# Mutations in a minibinder against a Methylobacteriaceae glycoside hydrolase

The surface that the binder covers on its target, a glycoside hydrolase from Methylobacteriaceae, is built from helices and adjoining loops, with hydrophobic side chains lying among charged ones. All structures and binding effects described here come from computation and would have to be confirmed by experiment.

Target sequence: MSERADFLRSVRGRAYDREAFNCWHLASLVQAALFGRLLPIADPALVADTRERARVLASHPTRAEWREVAVPVDGALVLMGKAAGAETHAGTWLAEDGGLILHTDEPHGVALDPPLELAQARRWRLTYLIPV

Starting 77-residue minibinder: SKSMLRLARELAADPGFDLDKYVGKSDEEQIRMFLEAVEKNPIAAQVFEKAASNNPGKSPDRIAYEIVKILNLRRGL

Folding the sequences together gives this model.
């Protein structure tokens, strides 16, 4: 079993907790562990109010360190929300099965979701980012 | 060379490195403590060097703080 498969199995057992293990925590862990990248420490998911979270994400330091791409690649950061510039959720696009988004959210916790199914179920726009 | 995942696992298992000592410390104290660990612990030094090489332009303080955050997340905090 690959080191990556072991890691993915380990994170799927973690419960969602807005203060201890939210979507930004999981994204930060995945980016560091699998891709060696350090996301900014400011955690937008600690903000419970979705309008304020969207504002924090829109001006987040990540915007200066990452750039948008139309087509994701393995390890792409995914920002998600009801409109461009109004993202409230984050995950990582992984190449497994033609592309799955690893993320955690209430109520089900850690999930690997196809982008289209995730977008349809949540009515989200997806924004893919890679490092500059 | 070893992946960041492997190095983080080795550091967490090293008896010379105790992440529990970081609990309750301020950001500045955690940075100082990890940078001291880098000077004394070869595995911590390898973690730091790998993170620095993968994240050019980031200050040592930022790298140290972000490593401590990742180690805590890995442990299940």
């Amino acid at each position: 079993m690959s080191e990556r498969a072991d890691f993915l199995r380990s994170v799927r057992g973690r419960a969602y907790d807005r203060e201890a293990f939210n979507c930004w925590h999981l994204a930060s862990l995945v980016q560091a562990a699998l891709f060696g990248r350090l996301l900014p420490i400011a955690d937008p998911a600690l903000v419970a109010d979705t309008r304020e979270r969207a504002r924090v994400l829109a001006s987040h330091p990540t915007r200066a360190e990452w750039r948008e791409v139309a087509v994701p690649v393995d390890g792409a950061l995914v920002l998600m929300g009801k409109a461009a510039g109004a993202e409230t959720h984050a995950g990582t696009w992984l190449a497994e099965d033609g592309g799955l988004i690893l993320h955690t959210d209430e109520p089900h916790g850690v999930a690997l979701d196809p982008p289209l199914e995730l977008a349809q179920a949540r009515r989200w726009r997806l924004t893919y980012l890679i490092p500059v | 060379s070893k992946s960041m995942l492997r190095l983080a696992r080795e550091l967490a298992a090293d008896p010379g490195f105790d992440l529990d000592k970081y609990v309750g410390k301020s950001d500045e104290e955690q940075i100082r403590m990890f940078l001291e660990a880098v000077e004394k612990n070869p595995i911590a030094a390898q973690v730091f060097e790998k993170a620095a090489s993968n994240n050019p332009g980031k200050s040592p303080d930022r790298i140290a703080y972000e490593i401590v955050k990742i180690l805590n997340l890995r442990r299940g905090l």

Each mutant is made from, and compared with, the reference: the best design up to that point, initially the starting sequence. All mutations are in the binder.

## 1. Glutamate 66 to serine

Glu66, in binder helix 4, rests against target Leu38 and Ile41. With serine here, predicted binding is much stronger, and the mutant becomes the reference. Ser66 keeps only the Leu38 contact, while binder Arg62 replaces Lys58 in hydrogen bonding to the Leu38 backbone. Removing a carboxylate from hydrophobic surroundings probably helps, as may the smaller size.

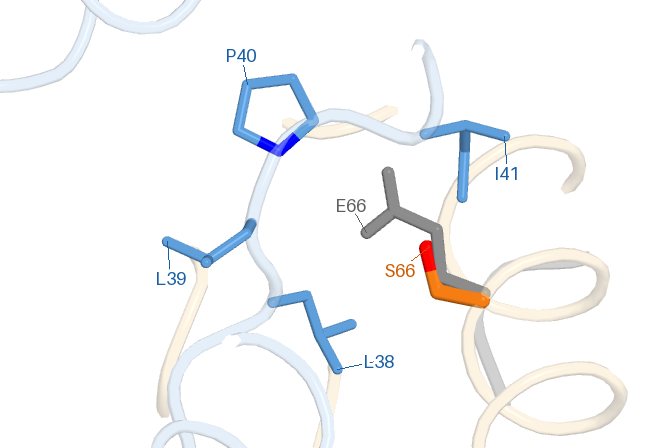
Glutamate 66 to serine beside target Leu38 and Ile41, with the old side chain gray, the new one orange and target residues blue. Throughout, dashed lines are the polar contacts of just the one model drawn; some don't hold up in repeat predictions, and the text doesn't count them.

## 2. Methionine 4 to valine

Met4, in helix 1, grazes target Ala32 and Ala33. The valine mutant comes out far behind in the prediction. Val4 brushes target Ala32 and Gly36, and binder Ile63 loses target Leu38. Such light contacts explain little, though valine's low helix propensity may contribute.

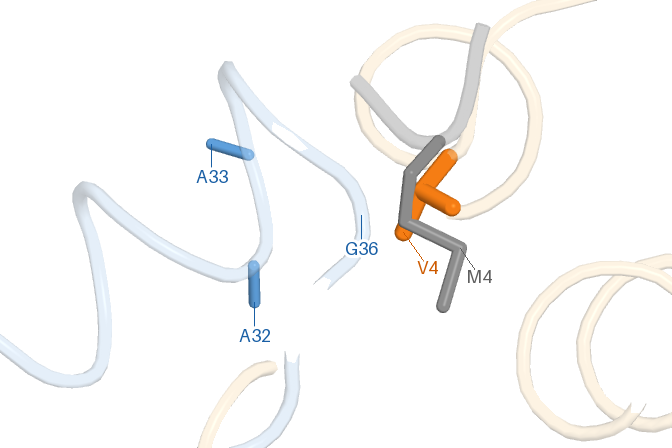
Methionine 4 to valine, with target Ala32, Ala33 and Gly36.

## 3. Alanine 51 to phenylalanine and serine 66 to phenylalanine

Ala51, in helix 3, just reaches target Leu38, against which Ser66 sits. The pair is expected to reduce affinity sharply. Phe51 meets target Ala32 and Leu38, and Phe66 spans Ser28, Leu38, Leu39 and Ile41, but binder Asn55 and Ile70 lose contacts. The rings may crowd their neighbors, although neither can be blamed alone.

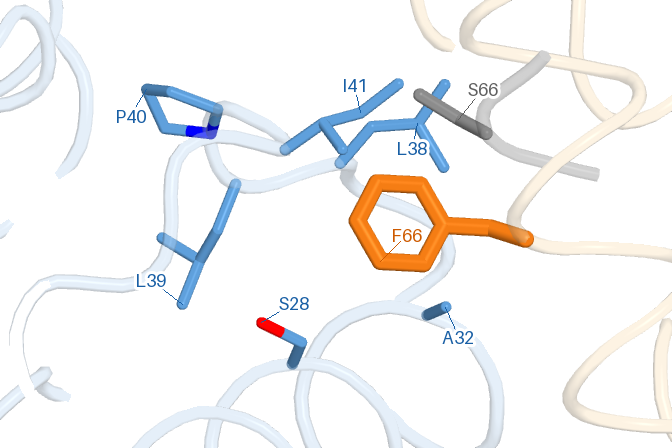
Serine 66 to phenylalanine among target Ser28, Leu38, Leu39 and Ile41.

## 4. Serine 66 to arginine

Ser66, next to target Leu38, now changes alone. This mutant is predicted to bind far more weakly. No reliable arrangement of the complex emerges, but a long, charged side chain plausibly fits this hydrophobic spot poorly.

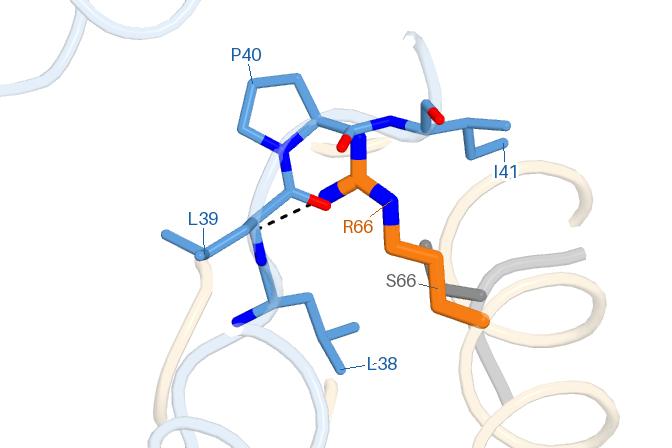
Serine 66 to arginine near target Leu38, Leu39, Pro40 and Ile41.

## 5. Isoleucine 63 to leucine

Ile63, in helix 4, lies against target Leu38. Leucine is inferior by the score. It scarcely reaches Leu38, which suggests that the contact depends on side-chain shape as well as hydrophobicity.

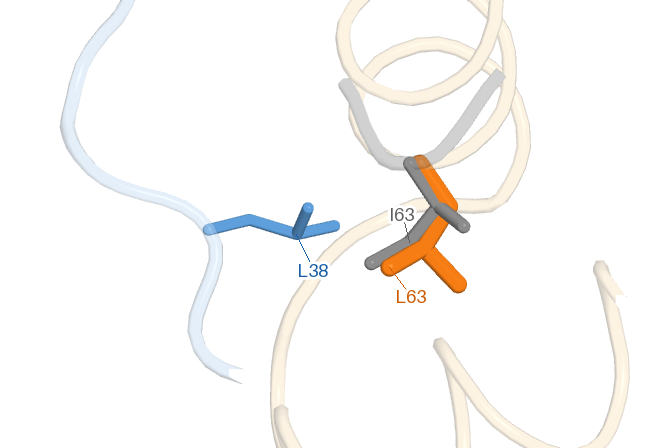
Isoleucine 63 to leucine beside target Leu38.

## 6. Alanine 51 to asparagine

Ala51 makes only glancing contact with target Leu38. Predicted binding is much weaker with asparagine. Asn51 skims target Gly36 and Leu38, while binder Leu5 loses target Phe7 and Ala33. The amide may shed water without gaining a hydrogen bond in return.

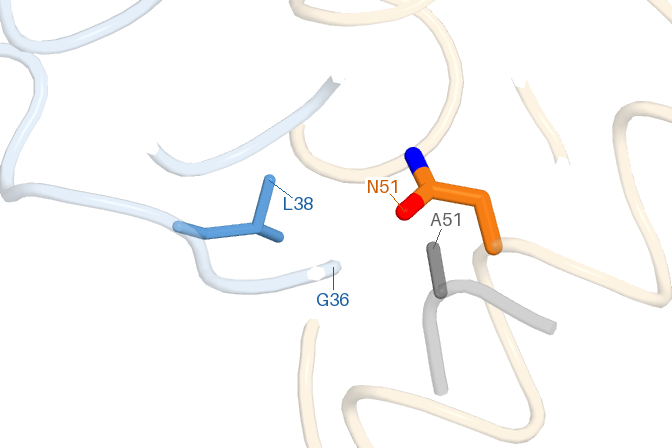
Alanine 51 to asparagine, with target Gly36 and Leu38.

## 7. Tyrosine 65 to methionine and leucine 77 to tyrosine

Binder Tyr65, in helix 4, contacts target Ile41, and the terminal Leu77 nestles among target Ser10, Val11, Arg14, Phe21 and Leu29. The prediction is essentially unchanged, and the reference stays. Met65 holds Ile41, joined by binder Arg62 and Lys69, whereas Tyr77 merely brushes Arg14. Gains at one site may offset losses at the other.

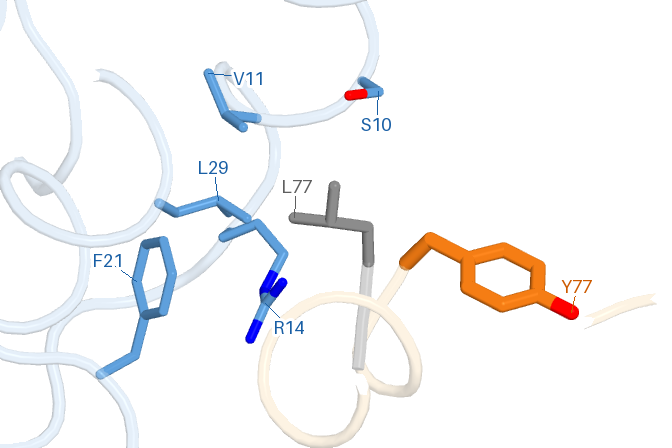
Leucine 77 to tyrosine, with target Ser10, Val11, Arg14, Phe21 and Leu29.

## 8. Tyrosine 65 to leucine and arginine 74 to tyrosine

In helix 4, Tyr65 leans on target Ile41 and Arg74 grazes target Leu29. The double mutant comes out ahead in the prediction, and both mutations are carried forward. The new residues make much the same contacts, while binder Met4 gains target Gly36 and binder Lys58 gains target Glu65. These small shifts do not clearly explain the result or show which mutation is responsible.

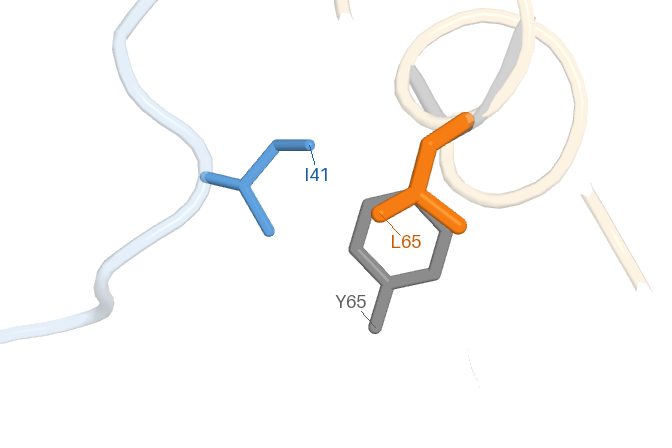
Tyrosine 65 to leucine beside target Ile41.

## 9. Asparagine 55 to leucine

Asn55, in the loop before helix 4, hydrogen bonds to the backbone of target Gly36 and Leu38 and lies against Arg37 and Leu38. Leucine is expected to reduce affinity greatly. It retains only nonpolar contact with Leu38, so the lost hydrogen bonds are the likely cost.

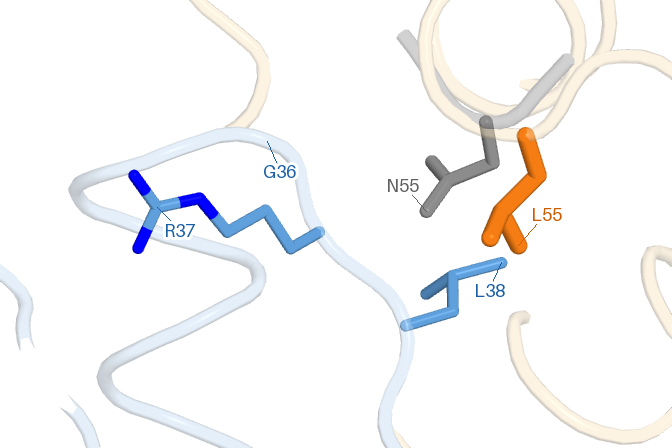
Asparagine 55 to leucine, with target Gly36, Arg37 and Leu38.

## 10. Leucine 65 to tryptophan and serine 66 to tyrosine

Binder Leu65 and Ser66 touch target Ile41 and Leu38, respectively. By the score, the aromatic pair is far inferior. The mutant cannot be placed on the target with confidence. Crowding at position 66 would fit the earlier mutants, but tryptophan may also contribute.

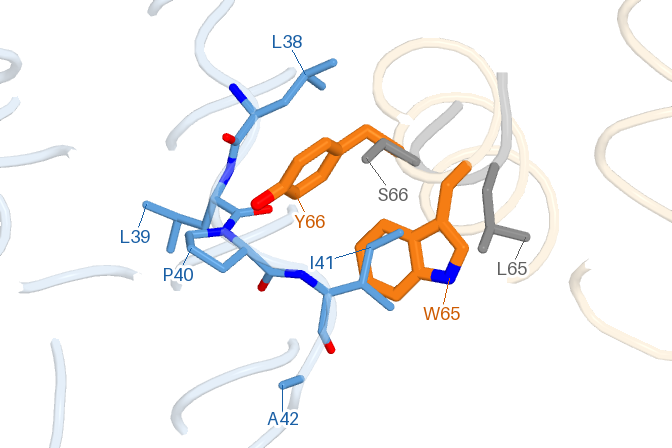
Leucine 65 to tryptophan and serine 66 to tyrosine, overlaid on the reference pose near target Leu38 through Ala42.

## 11. Arginine 6 to lysine

Arg6, in helix 1, forms a salt bridge with target Glu3. Lysine leaves predicted binding about the same and is not retained. Lys6 stays against Glu3 with a backbone hydrogen bond, suggesting that this particular salt bridge is dispensable.

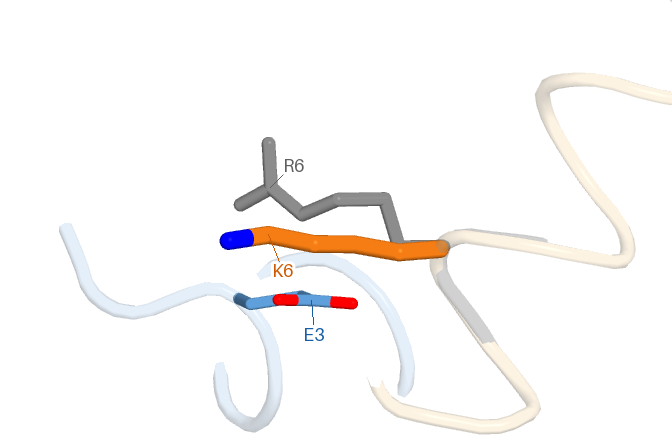
Arginine 6 to lysine beside target Glu3.

## 12. Leucine 5 to glutamate and glutamine 30 to leucine

Leu5, in helix 1, contacts target Glu3, Phe7 and Ala33, while Gln30, in helix 2, has no lasting target contact. The mutant is predicted to bind more weakly. Glu5 keeps Ala33 but loses Phe7 and brings its negative charge near Glu3; Leu30 remains off the interface. Repulsion and lost packing are plausible causes, though the mutations are not tested separately.

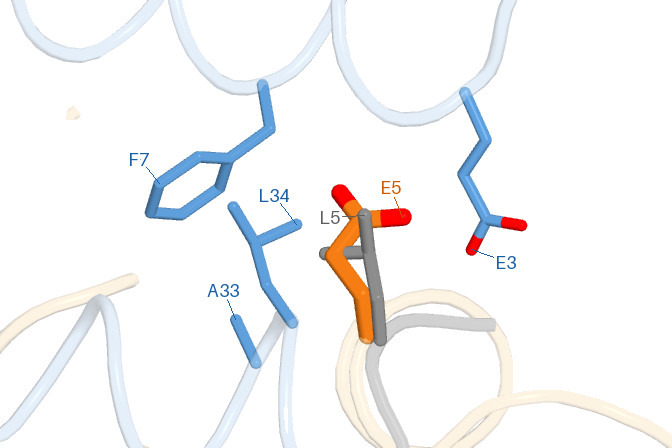
Leucine 5 to glutamate among target Glu3, Phe7, Ala33 and Leu34.

## 13. Isoleucine 70 to valine

Ile70, in helix 4, covers target Ser28, Leu29 and Ala32. Valine comes out level in the prediction, so isoleucine stays. Val70 reaches only Ala32, but binder Tyr74 and Leu77 pick up target Phe7, perhaps compensating.

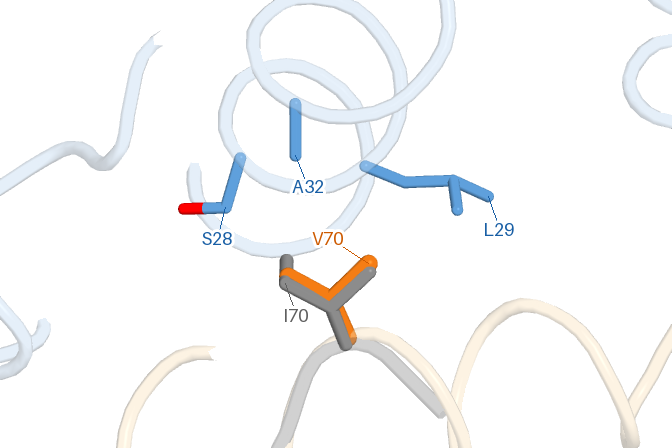
Isoleucine 70 to valine, with target Ser28, Leu29 and Ala32.

## 14. Asparagine 55 to tyrosine

Asn55, the hydrogen-bonding partner of target Gly36 and Leu38, becomes aromatic. Predicted binding is far weaker. Tyr55 touches Leu38 but makes neither bond, and binder Ile63 loses its Leu38 contact. As with leucine, this points to a need for the compact amide.

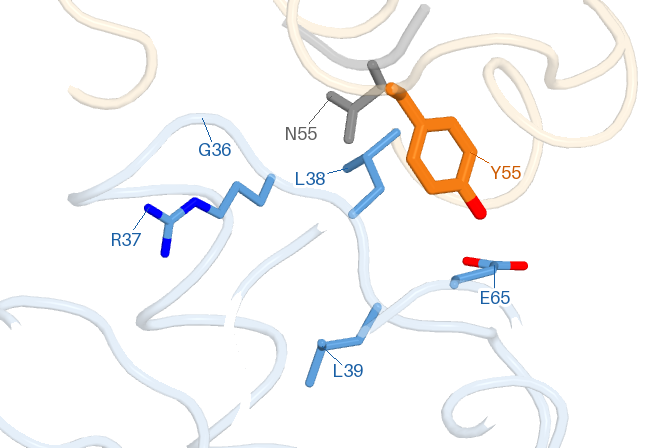
Asparagine 55 to tyrosine near target Gly36, Arg37, Leu38 and Glu65.

## 15. Alanine 8 to leucine

Ala8, in helix 1, has no persistent contact with the target. Leucine is expected to enhance affinity and joins the reference. Leu8 reaches target Ala33, while binder Lys69 and Leu77 gain target Ile41 and Phe7, respectively. The longer side chain probably extends the hydrophobic interface.

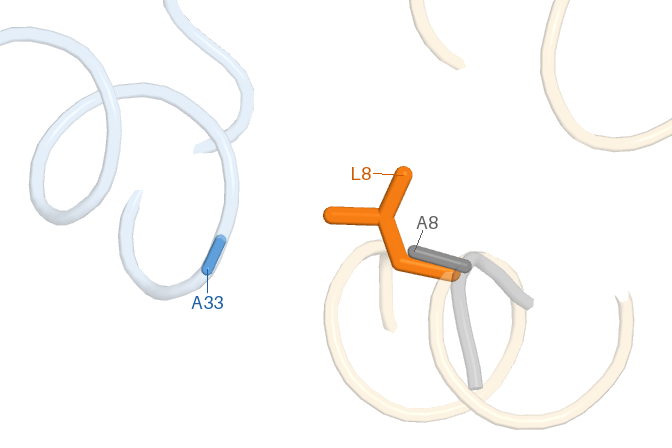
Alanine 8 to leucine beside target Ala33.

## 16. Alanine 51 to phenylalanine and lysine 58 to glycine

Ala51 lightly touches target Leu38, and the loop residue Lys58 rests on target Glu65. The mutant is comparable by the score and is not kept. Phe51 contacts target Ala32, Gly36 and Leu38, but Gly58 loses Glu65, and binder Leu5, Asn54 and Asn55 give up some packing. Tolerance of Phe51 here hints that Phe66 is the greater burden in mutant 3, although the backgrounds differ.

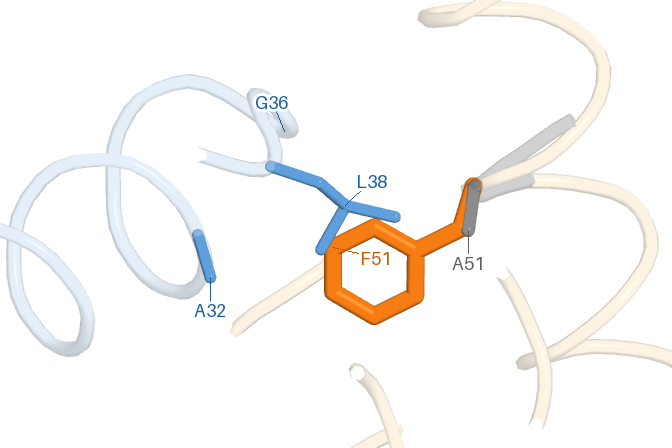
Alanine 51 to phenylalanine, with target Ala32, Gly36 and Leu38.

## 17. Tyrosine 74 to isoleucine

Tyr74 only skims target Leu29. Predicted affinity hardly moves with isoleucine, and the reference stands. Ile74 sits more fully on Leu29, and binder Arg9 switches its salt bridge from target Glu3 to Asp6. Closer packing here apparently adds little.

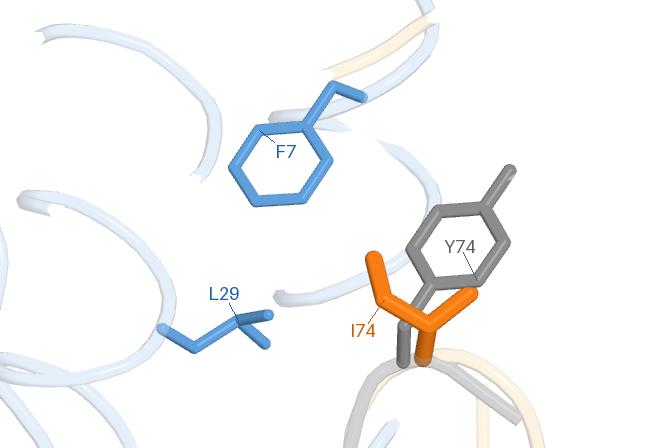
Tyrosine 74 to isoleucine near target Phe7 and Leu29.

## 18. Glycine 76 to aspartate

Gly76, at the end of helix 4, hydrogen bonds through its backbone to target Arg14. Aspartate is expected to leave affinity much as it is and is not adopted. The bond persists, presumably because it needs no particular side chain.

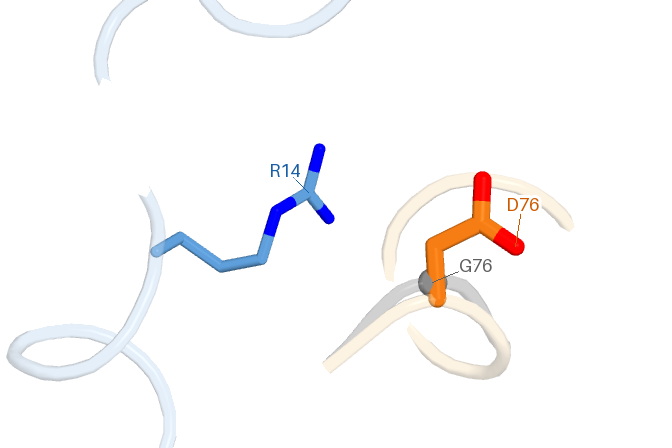
Glycine 76 to aspartate beside target Arg14.

## The resulting design and the target's preferences

The best design overall is mutant 15, which combines alanine 8 to leucine, tyrosine 65 to leucine, glutamate 66 to serine and arginine 74 to tyrosine. It is predicted to bind far more tightly than the starting design, with a confidently modelled interface.

Final sequence: SKSMLRLLRELAADPGFDLDKYVGKSDEEQIRMFLEAVEKNPIAAQVFEKAASNNPGKSPDRIALSIVKILNLYRGL

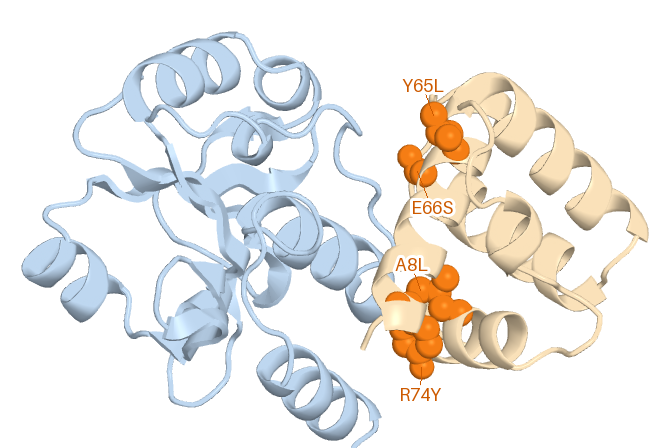
The whole final complex, with the target pale blue, the binder pale orange and side chains that differ from the start as orange spheres.

The predictions favor a close fit to the target loop from Gly36 to Ile41. On the binder, this means asparagine at 55 to hydrogen bond with the loop backbone, isoleucine at 63 and a small serine at 66 against target Leu38, and a nonpolar residue such as leucine at 65 against target Ile41. Binder Arg62 adds a bond to the same backbone and a salt bridge with target Glu65.

Over the target's helices, the favored design places hydrophobic Leu5, Leu8, Ile70, Leu73 and Leu77, with its Arg6 and Arg9 facing target Glu3. Binder positions 6, 70, 74 and 76 tolerate the single substitutions tried. The predictions argue against bulky or charged residues at 66, loss of the amide at 55, leucine at 63, asparagine at 51, valine at 4 and, less certainly, a negative charge at 5.